The target is an outer membrane receptor protein from Vibrio.

Target sequence: MTRQFYLNTLNLVLAAFIFTALSSQAFAASRHSFYGKTGVSTFKKEDHSQSGLYFQGGYNFNLTPFLALDLHYTRANSFNSDLSASSHDFTVEADGVGAGVKLEHYIGRVNLLAKTGVSALRITEEYWDSETLQFEKNKESITSPYIEVGIGMMSPWTKNLNISLNYNYQLANDVWDISTFSLNGHYSF

Starting binder sequence: DSEEEQRSLAIFAVALAAALHIYALRKQGSEESKEIEEQIEESLEILYEAYPGAREMFEEIEEFLNQ

All structures and binding outcomes here are computed predictions, not measurements.

## Variant 1: Gln6Ile, Ala13Tyr

With Gln6Ile and Ala13Tyr in the binder's first helix, predicted binding is greatly reduced. In the starting design, Gln6 only grazes the target, while Ala13 rests against target Phe17 and Val101. The variant cannot be placed reliably, perhaps because tyrosine overfills the space of a methyl group, though either substitution could be responsible. The starting design remains the baseline.

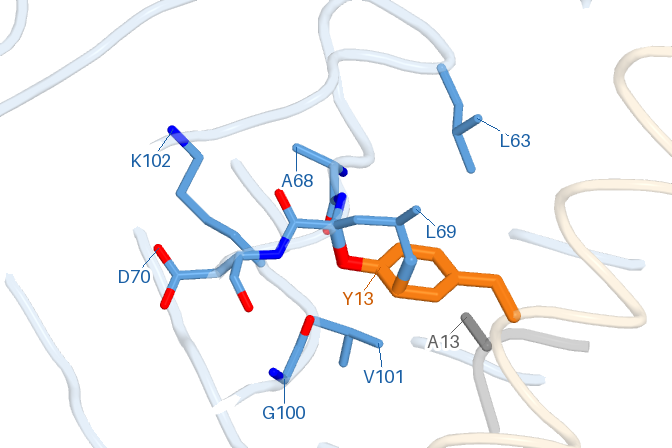
Ala13Tyr near target Leu63, Leu69 and Val101, with the old side chain gray, the new one orange and target residues blue. Throughout, dashed lines are the polar contacts of just the one model drawn; the text follows the consensus of the predictions, so the two can differ.

## Variant 2: His21Asn

His21Asn, in the first helix, improves predicted binding. Asparagine keeps the histidine's hydrogen bonds to target Tyr6 and Thr116 and its contact with Leu10, but sheds the ring's other packing. Binder Leu20 now reaches target Gly100 and Gly117, suggesting that a smaller polar group lets the helix settle more comfortably. This becomes the baseline.

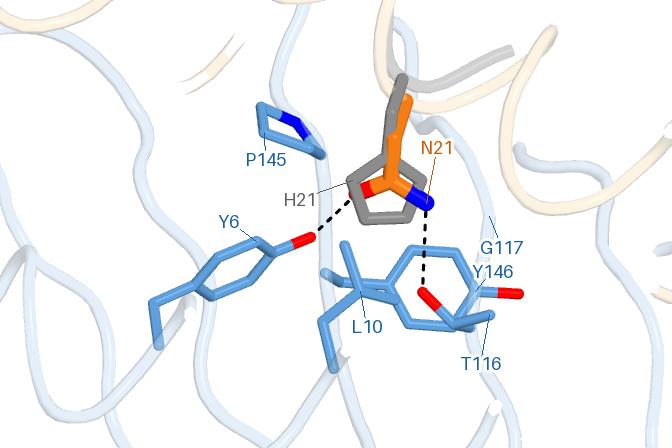
His21Asn among target Tyr6, Leu10, Thr116 and Pro145.

## Variant 3: Ile40Asn

Ile40Asn, in the second helix, is computed to be highly unfavorable. Isoleucine lies against target Leu10, and with asparagine no dependable complex emerges. The likely cost is placing a polar amide against a hydrocarbon side chain that offers no hydrogen bonds. Ile40 stays.

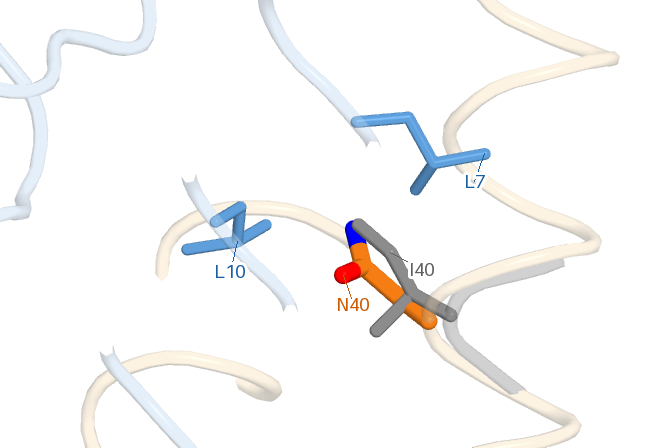
Ile40Asn, overlaid on the baseline's pose, beside target Leu7 and Leu10.

## Variant 4: Gln6Lys, Asn21His, Tyr23Arg

The predicted effect of Gln6Lys, Asn21His and Tyr23Arg is strongly negative, and none is kept. In the baseline, Gln6 hydrogen-bonds to the backbone of target Gln25, and Tyr23 leans on target Thr143. The variant's placement is uncertain. Restoring histidine alone would merely recreate the starting design, so the new positive side chains may add to the damage.

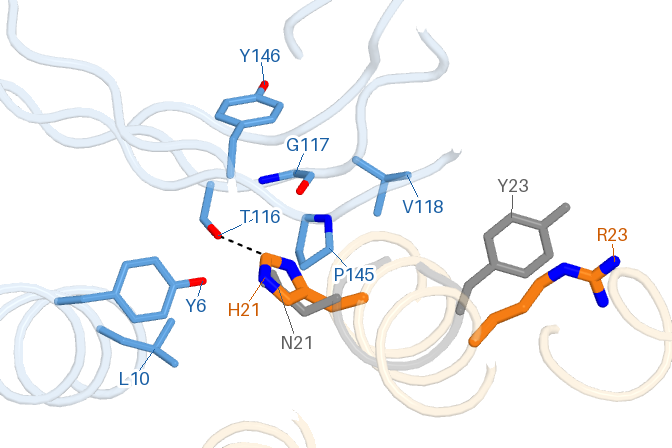
Asn21His and Tyr23Arg with target Tyr6, Thr116, Val118 and Pro145.

## Variant 5: Leu9Met, Asn21Phe

Combining Leu9Met with Asn21Phe is expected to give a much weaker binder, so the baseline stands. Binder Leu9 touches target Leu63, a role methionine could plausibly fill. Phenylalanine, however, is bulky and cannot replace the hydrogen bonds to target Tyr6 and Thr116. It is the likelier cause, although there is no trustworthy structure to inspect.

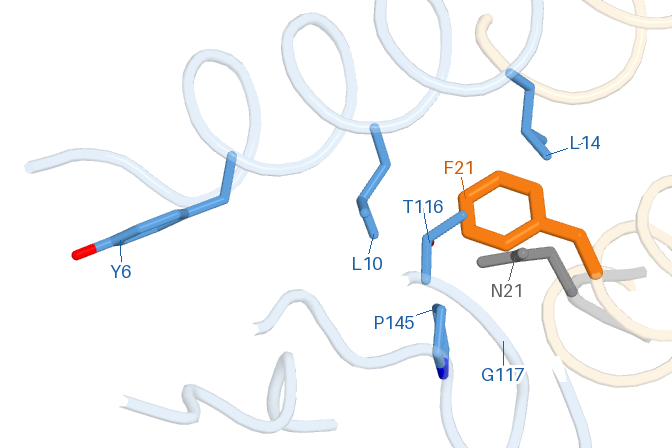
Asn21Phe beside target Tyr6, Leu10, Leu14 and Thr116.

## Variant 6: Leu16Met, Gln28Tyr

Predicted binding is sharply reduced by Leu16Met and Gln28Tyr, and both are dropped. Binder Leu16 contacts target Val101, while binder Gln28 hydrogen-bonds to the target backbone at Thr143, Leu171 and Ala172. A rigid phenol probably cannot reproduce those amide bonds, but the variant has no well-defined arrangement and neither substitution is tested alone.

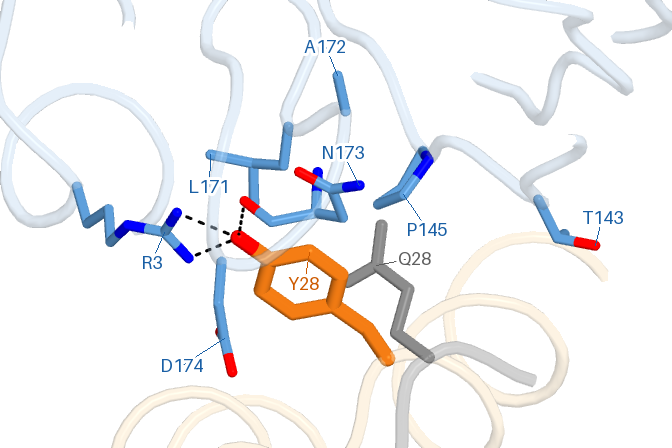
Gln28Tyr near target Thr143, Leu171, Ala172 and Asn173.

## Variant 7: Leu9Met, Ala10Gln, Leu20Thr

Together, Leu9Met, Ala10Gln and Leu20Thr are computed to be unfavorable. Met9 adds contact with target Thr64, and Gln10 hydrogen-bonds to the backbone of target Thr20. The binder's shorter, more polar Thr20 loses target Gly100, however. Poorer nonpolar coverage there may outweigh the gains, and the set is discarded.

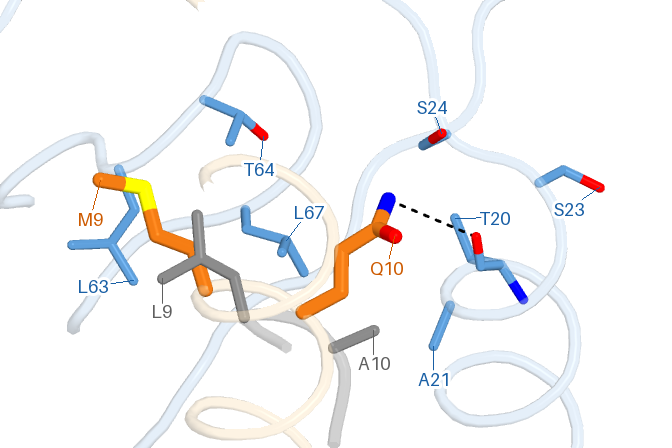
Ala10Gln and Leu9Met with target Thr20, Ala21, Leu63 and Thr64.

## Variant 8: Leu16Phe, Lys27His

Leu16Phe with Lys27His has a negative predicted effect and is not retained. Phe16 keeps target Val101 and extends to Leu69, while His27 touches target Thr143 as lysine does. Elsewhere, binder Gln6 loses its hydrogen bond and binder Glu35 its salt bridge to target Arg3. The larger ring may nudge the binder out of position.

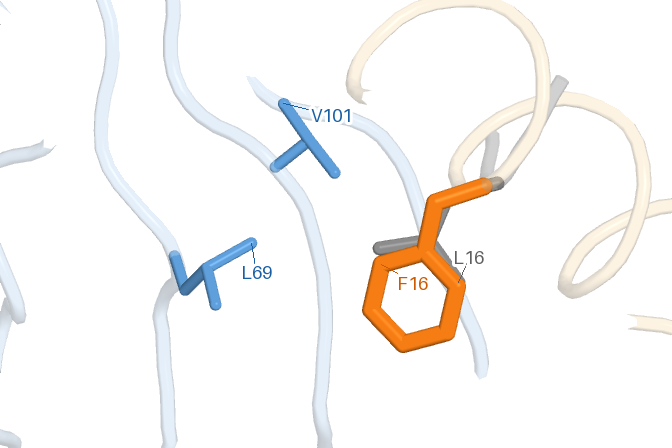
Leu16Phe beside target Leu69 and Val101.

## Variant 9: Gln6Asn, Leu20Tyr

A far weaker binder is expected from Gln6Asn and Leu20Tyr, so neither carries forward. No convincing bound position is found. Asparagine may be too short to reach the backbone of target Gln25, and tyrosine may be too large where leucine lies over target Gly100, Gly117 and Val118.

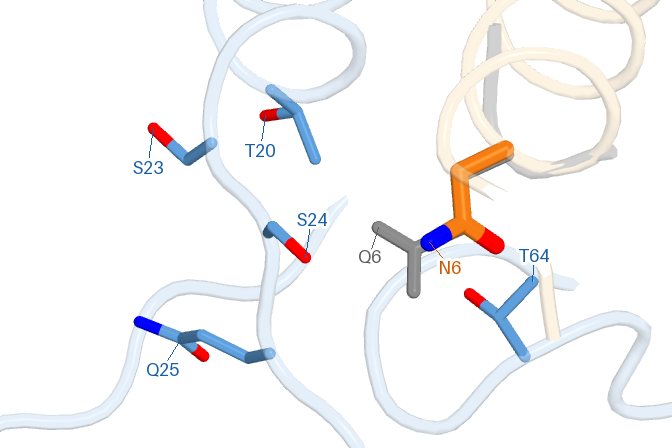
Gln6Asn, superimposed on the baseline's pose, near target Ser24, Gln25 and Thr64.

## Variant 10: Leu9Val

Leu9Val leaves predicted binding essentially unchanged. Valine maintains contact with target Leu63 and also meets Thr64, so this position does not appear to need leucine's exact shape. The baseline keeps Leu9.

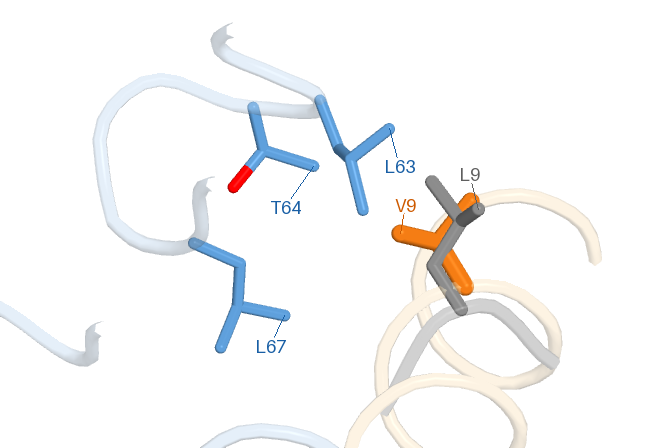
Leu9Val with target Leu63, Thr64 and Leu67.

## Variant 11: Ser2Met, Ala24Lys, Ser30Gly

Ser2Met, Ala24Lys and Ser30Gly are computed to be very unfavorable and are set aside. Both serines sit in loops with little or no target contact, whereas Ala24 nestles among target Val118, Thr143, Ser144 and Pro145. Forcing a long, charged lysine into that space is the most plausible reason the variant cannot be positioned with confidence.

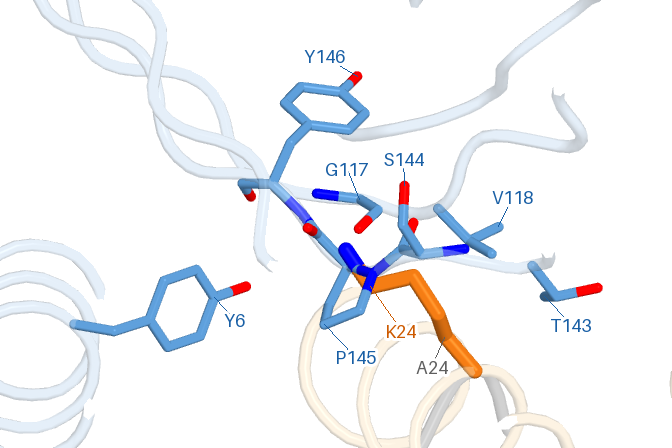
Ala24Lys, laid over the baseline's pose, among target Val118, Thr143, Ser144 and Pro145.

## Variant 12: Leu9Thr, Ala17Ser

The predicted effect of Leu9Thr and Ala17Ser is about neutral. Thr9 holds on to target Leu63 and adds Thr64, while Ser17, like alanine, only brushes target Leu14, Val101 and Thr116. Small hydroxyl-bearing side chains seem tolerated here, but the baseline does not change.

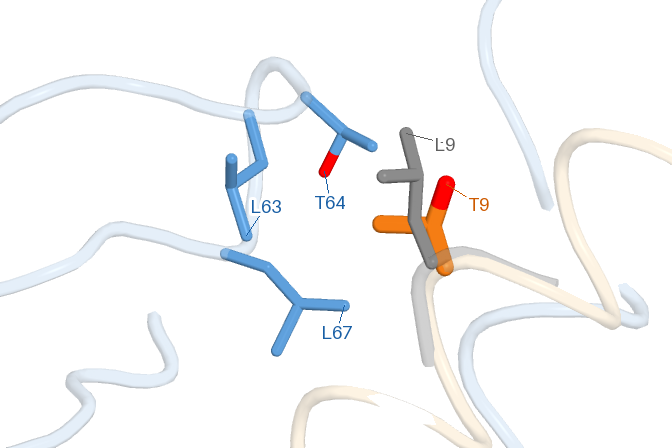
Leu9Thr next to target Leu63, Thr64 and Leu67.

## Variant 13: Arg7Lys

After Arg7Lys, predicted binding is about the same. Both side chains are positive and make only glancing contact with target Ala21, which probably explains the indifference. Arg7 is retained.

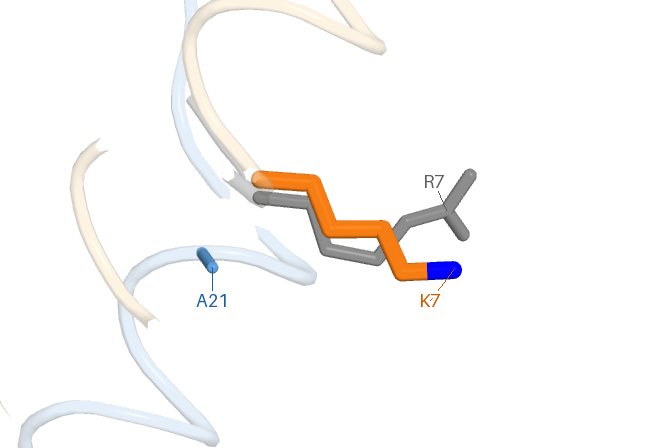
Arg7Lys near target Ala21.

## Variant 14: Ser8Gly, Leu9Met

Ser8Gly plus Leu9Met is computed to be roughly neutral and is not adopted. Binder position 8 has no lasting target contact either way, and Met9 meets target Thr64 as well as Leu63. This suggests that methionine's companion substitutions cause the losses in variants 5 and 7.

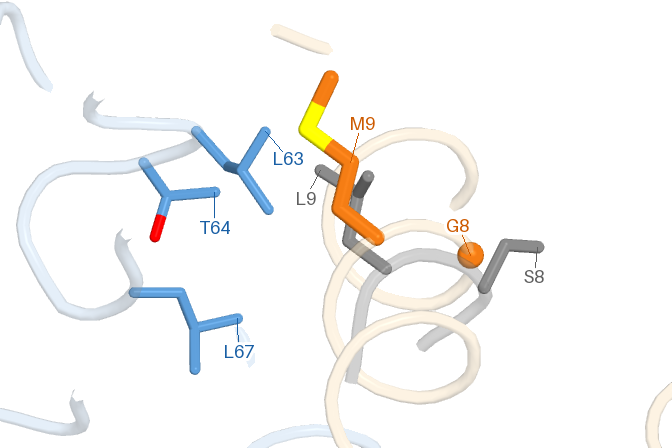
Leu9Met and Ser8Gly with target Leu63, Thr64 and Leu67.

## Variant 15: Gln39Asn, Ser43Gln

Predicted binding is improved by Gln39Asn and Ser43Gln, both in the second helix. Asn39 preserves the contact with target Leu7. Where serine scarcely reaches target Asn11, the longer Gln43 hydrogen-bonds to that side chain and to the target backbone at Asn11 and Ala15. This added reach is a plausible source of the gain, though it is not isolated. Both substitutions enter the baseline.

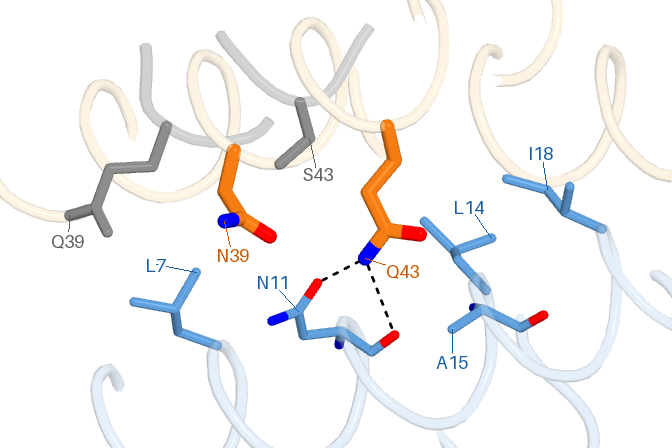
Ser43Gln and Gln39Asn alongside target Leu7, Asn11 and Ala15.

## Variant 16: Leu20Phe, Lys27Leu, Glu32Ala

Leu20Phe, Lys27Leu and Glu32Ala have a large negative predicted effect, and all are dropped. Phe20 spreads onto target Ala99 and Gly100, and Leu27 still touches target Thr143, but Ala32 cannot form the salt bridge to target Arg3. Variant 2 improves despite losing that bridge, so crowding by the aromatic ring may also matter.

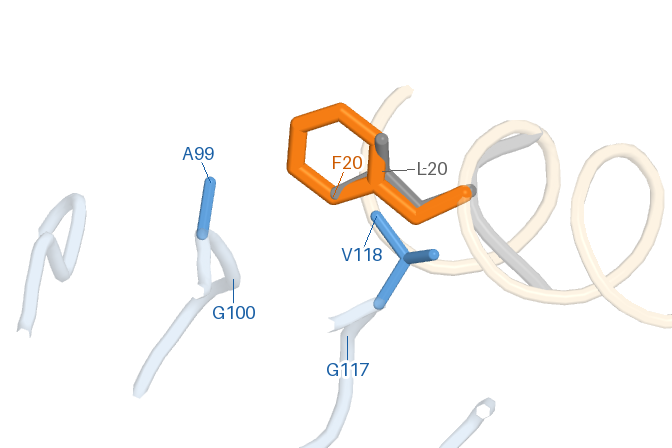
Leu20Phe over target Ala99, Gly100, Gly117 and Val118.

## Variant 17: Ser8Arg, Leu9Lys, Glu62Leu

With Ser8Arg, Leu9Lys and Glu62Leu, the design is expected to be a stronger binder and becomes the baseline. Lys9 rests on target Leu63 as leucine does, presumably through its hydrocarbon stem. Neither position 8 nor position 62, in the third helix, steadily touches the target before or after. Binder Ala13 gains target Leu67 while binder Ile11 loses target Ala21, so the contacts do not clearly explain the gain.

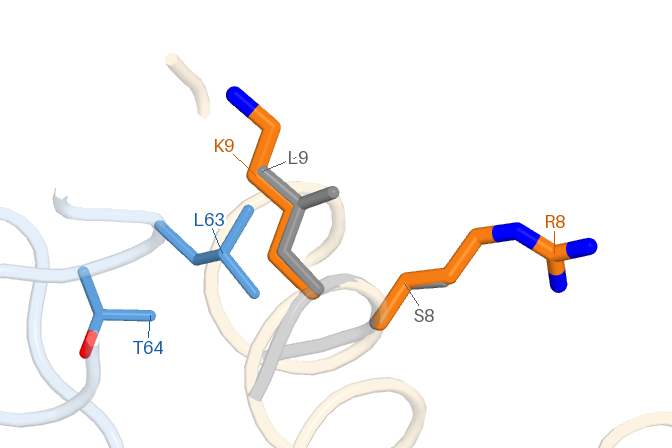
Leu9Lys and Ser8Arg near target Leu63 and Thr64.

## Variant 18: Val14Ser, Asn39Phe

Val14Ser and Asn39Phe reduce predicted binding, leaving the baseline in place. Ser14 trades valine's packing against target Phe17 and Ile18 for a hydrogen bond to the Phe17 backbone. Phe39 touches target Leu7 and Asn11 but forfeits asparagine's hydrogen bond to the latter, and binder Gln43 loses its bond to that residue's backbone. Either mismatch could contribute: a polar group on a greasy patch, or a nonpolar ring against an amide.

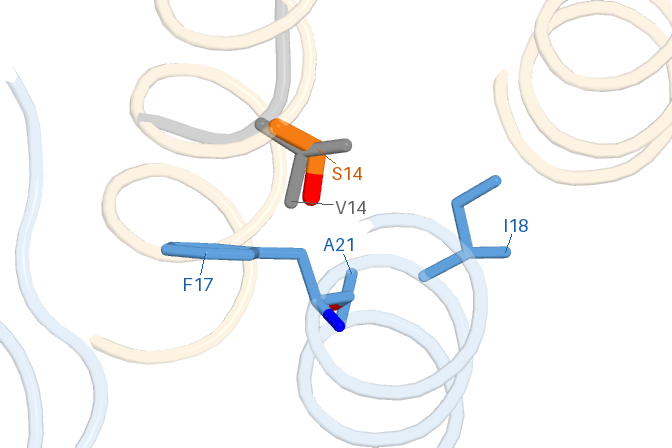
Val14Ser beside target Phe17, Ile18 and Ala21.

## The resulting design

Variant 17 is the best overall, with predicted binding greatly improved over the start. It carries Ser8Arg, Leu9Lys, His21Asn, Gln39Asn, Ser43Gln and Glu62Leu.

Final binder sequence: DSEEEQRRKAIFAVALAAALNIYALRKQGSEESKEIEENIEEQLEILYEAYPGAREMFEEILEFLNQ

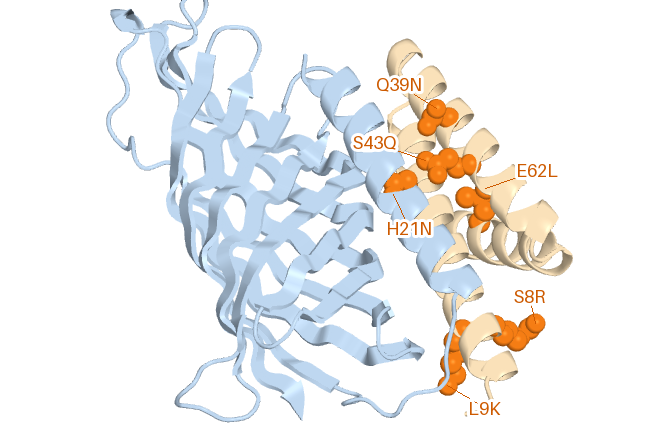
The final complex, with the target pale blue, the binder pale orange and side chains that differ from the start as orange spheres.

The predictions favor a binder face of small and medium nonpolar side chains. Binder Ala13 and Ala24 sit close against the target, while Val14 covers target Phe17 and Ile18, Leu16 meets target Val101, Leu20 lies over target Gly100, Gly117 and Val118, and Ile40 rests on target Leu10 and Leu14.

Around that face, they favor amides of suitable length: Asn21 for target Tyr6 and Thr116, Gln28 for the target backbone at Thr143, Leu171 and Ala172, and Asn39 and Gln43 for target Asn11. Binder Glu32 pairs with target Arg3, and binder position 9 accepts varied chemistry.

The clearest predicted preferences, from single substitutions, are asparagine over histidine at binder position 21 and isoleucine over asparagine at 40. More tentatively, the combined substitutions argue against bulk at 13 and 24, aromatic rings at 16, 20, 21, 28 and 39, and small polar replacements at 14 and 20, even when a variant gains new contacts.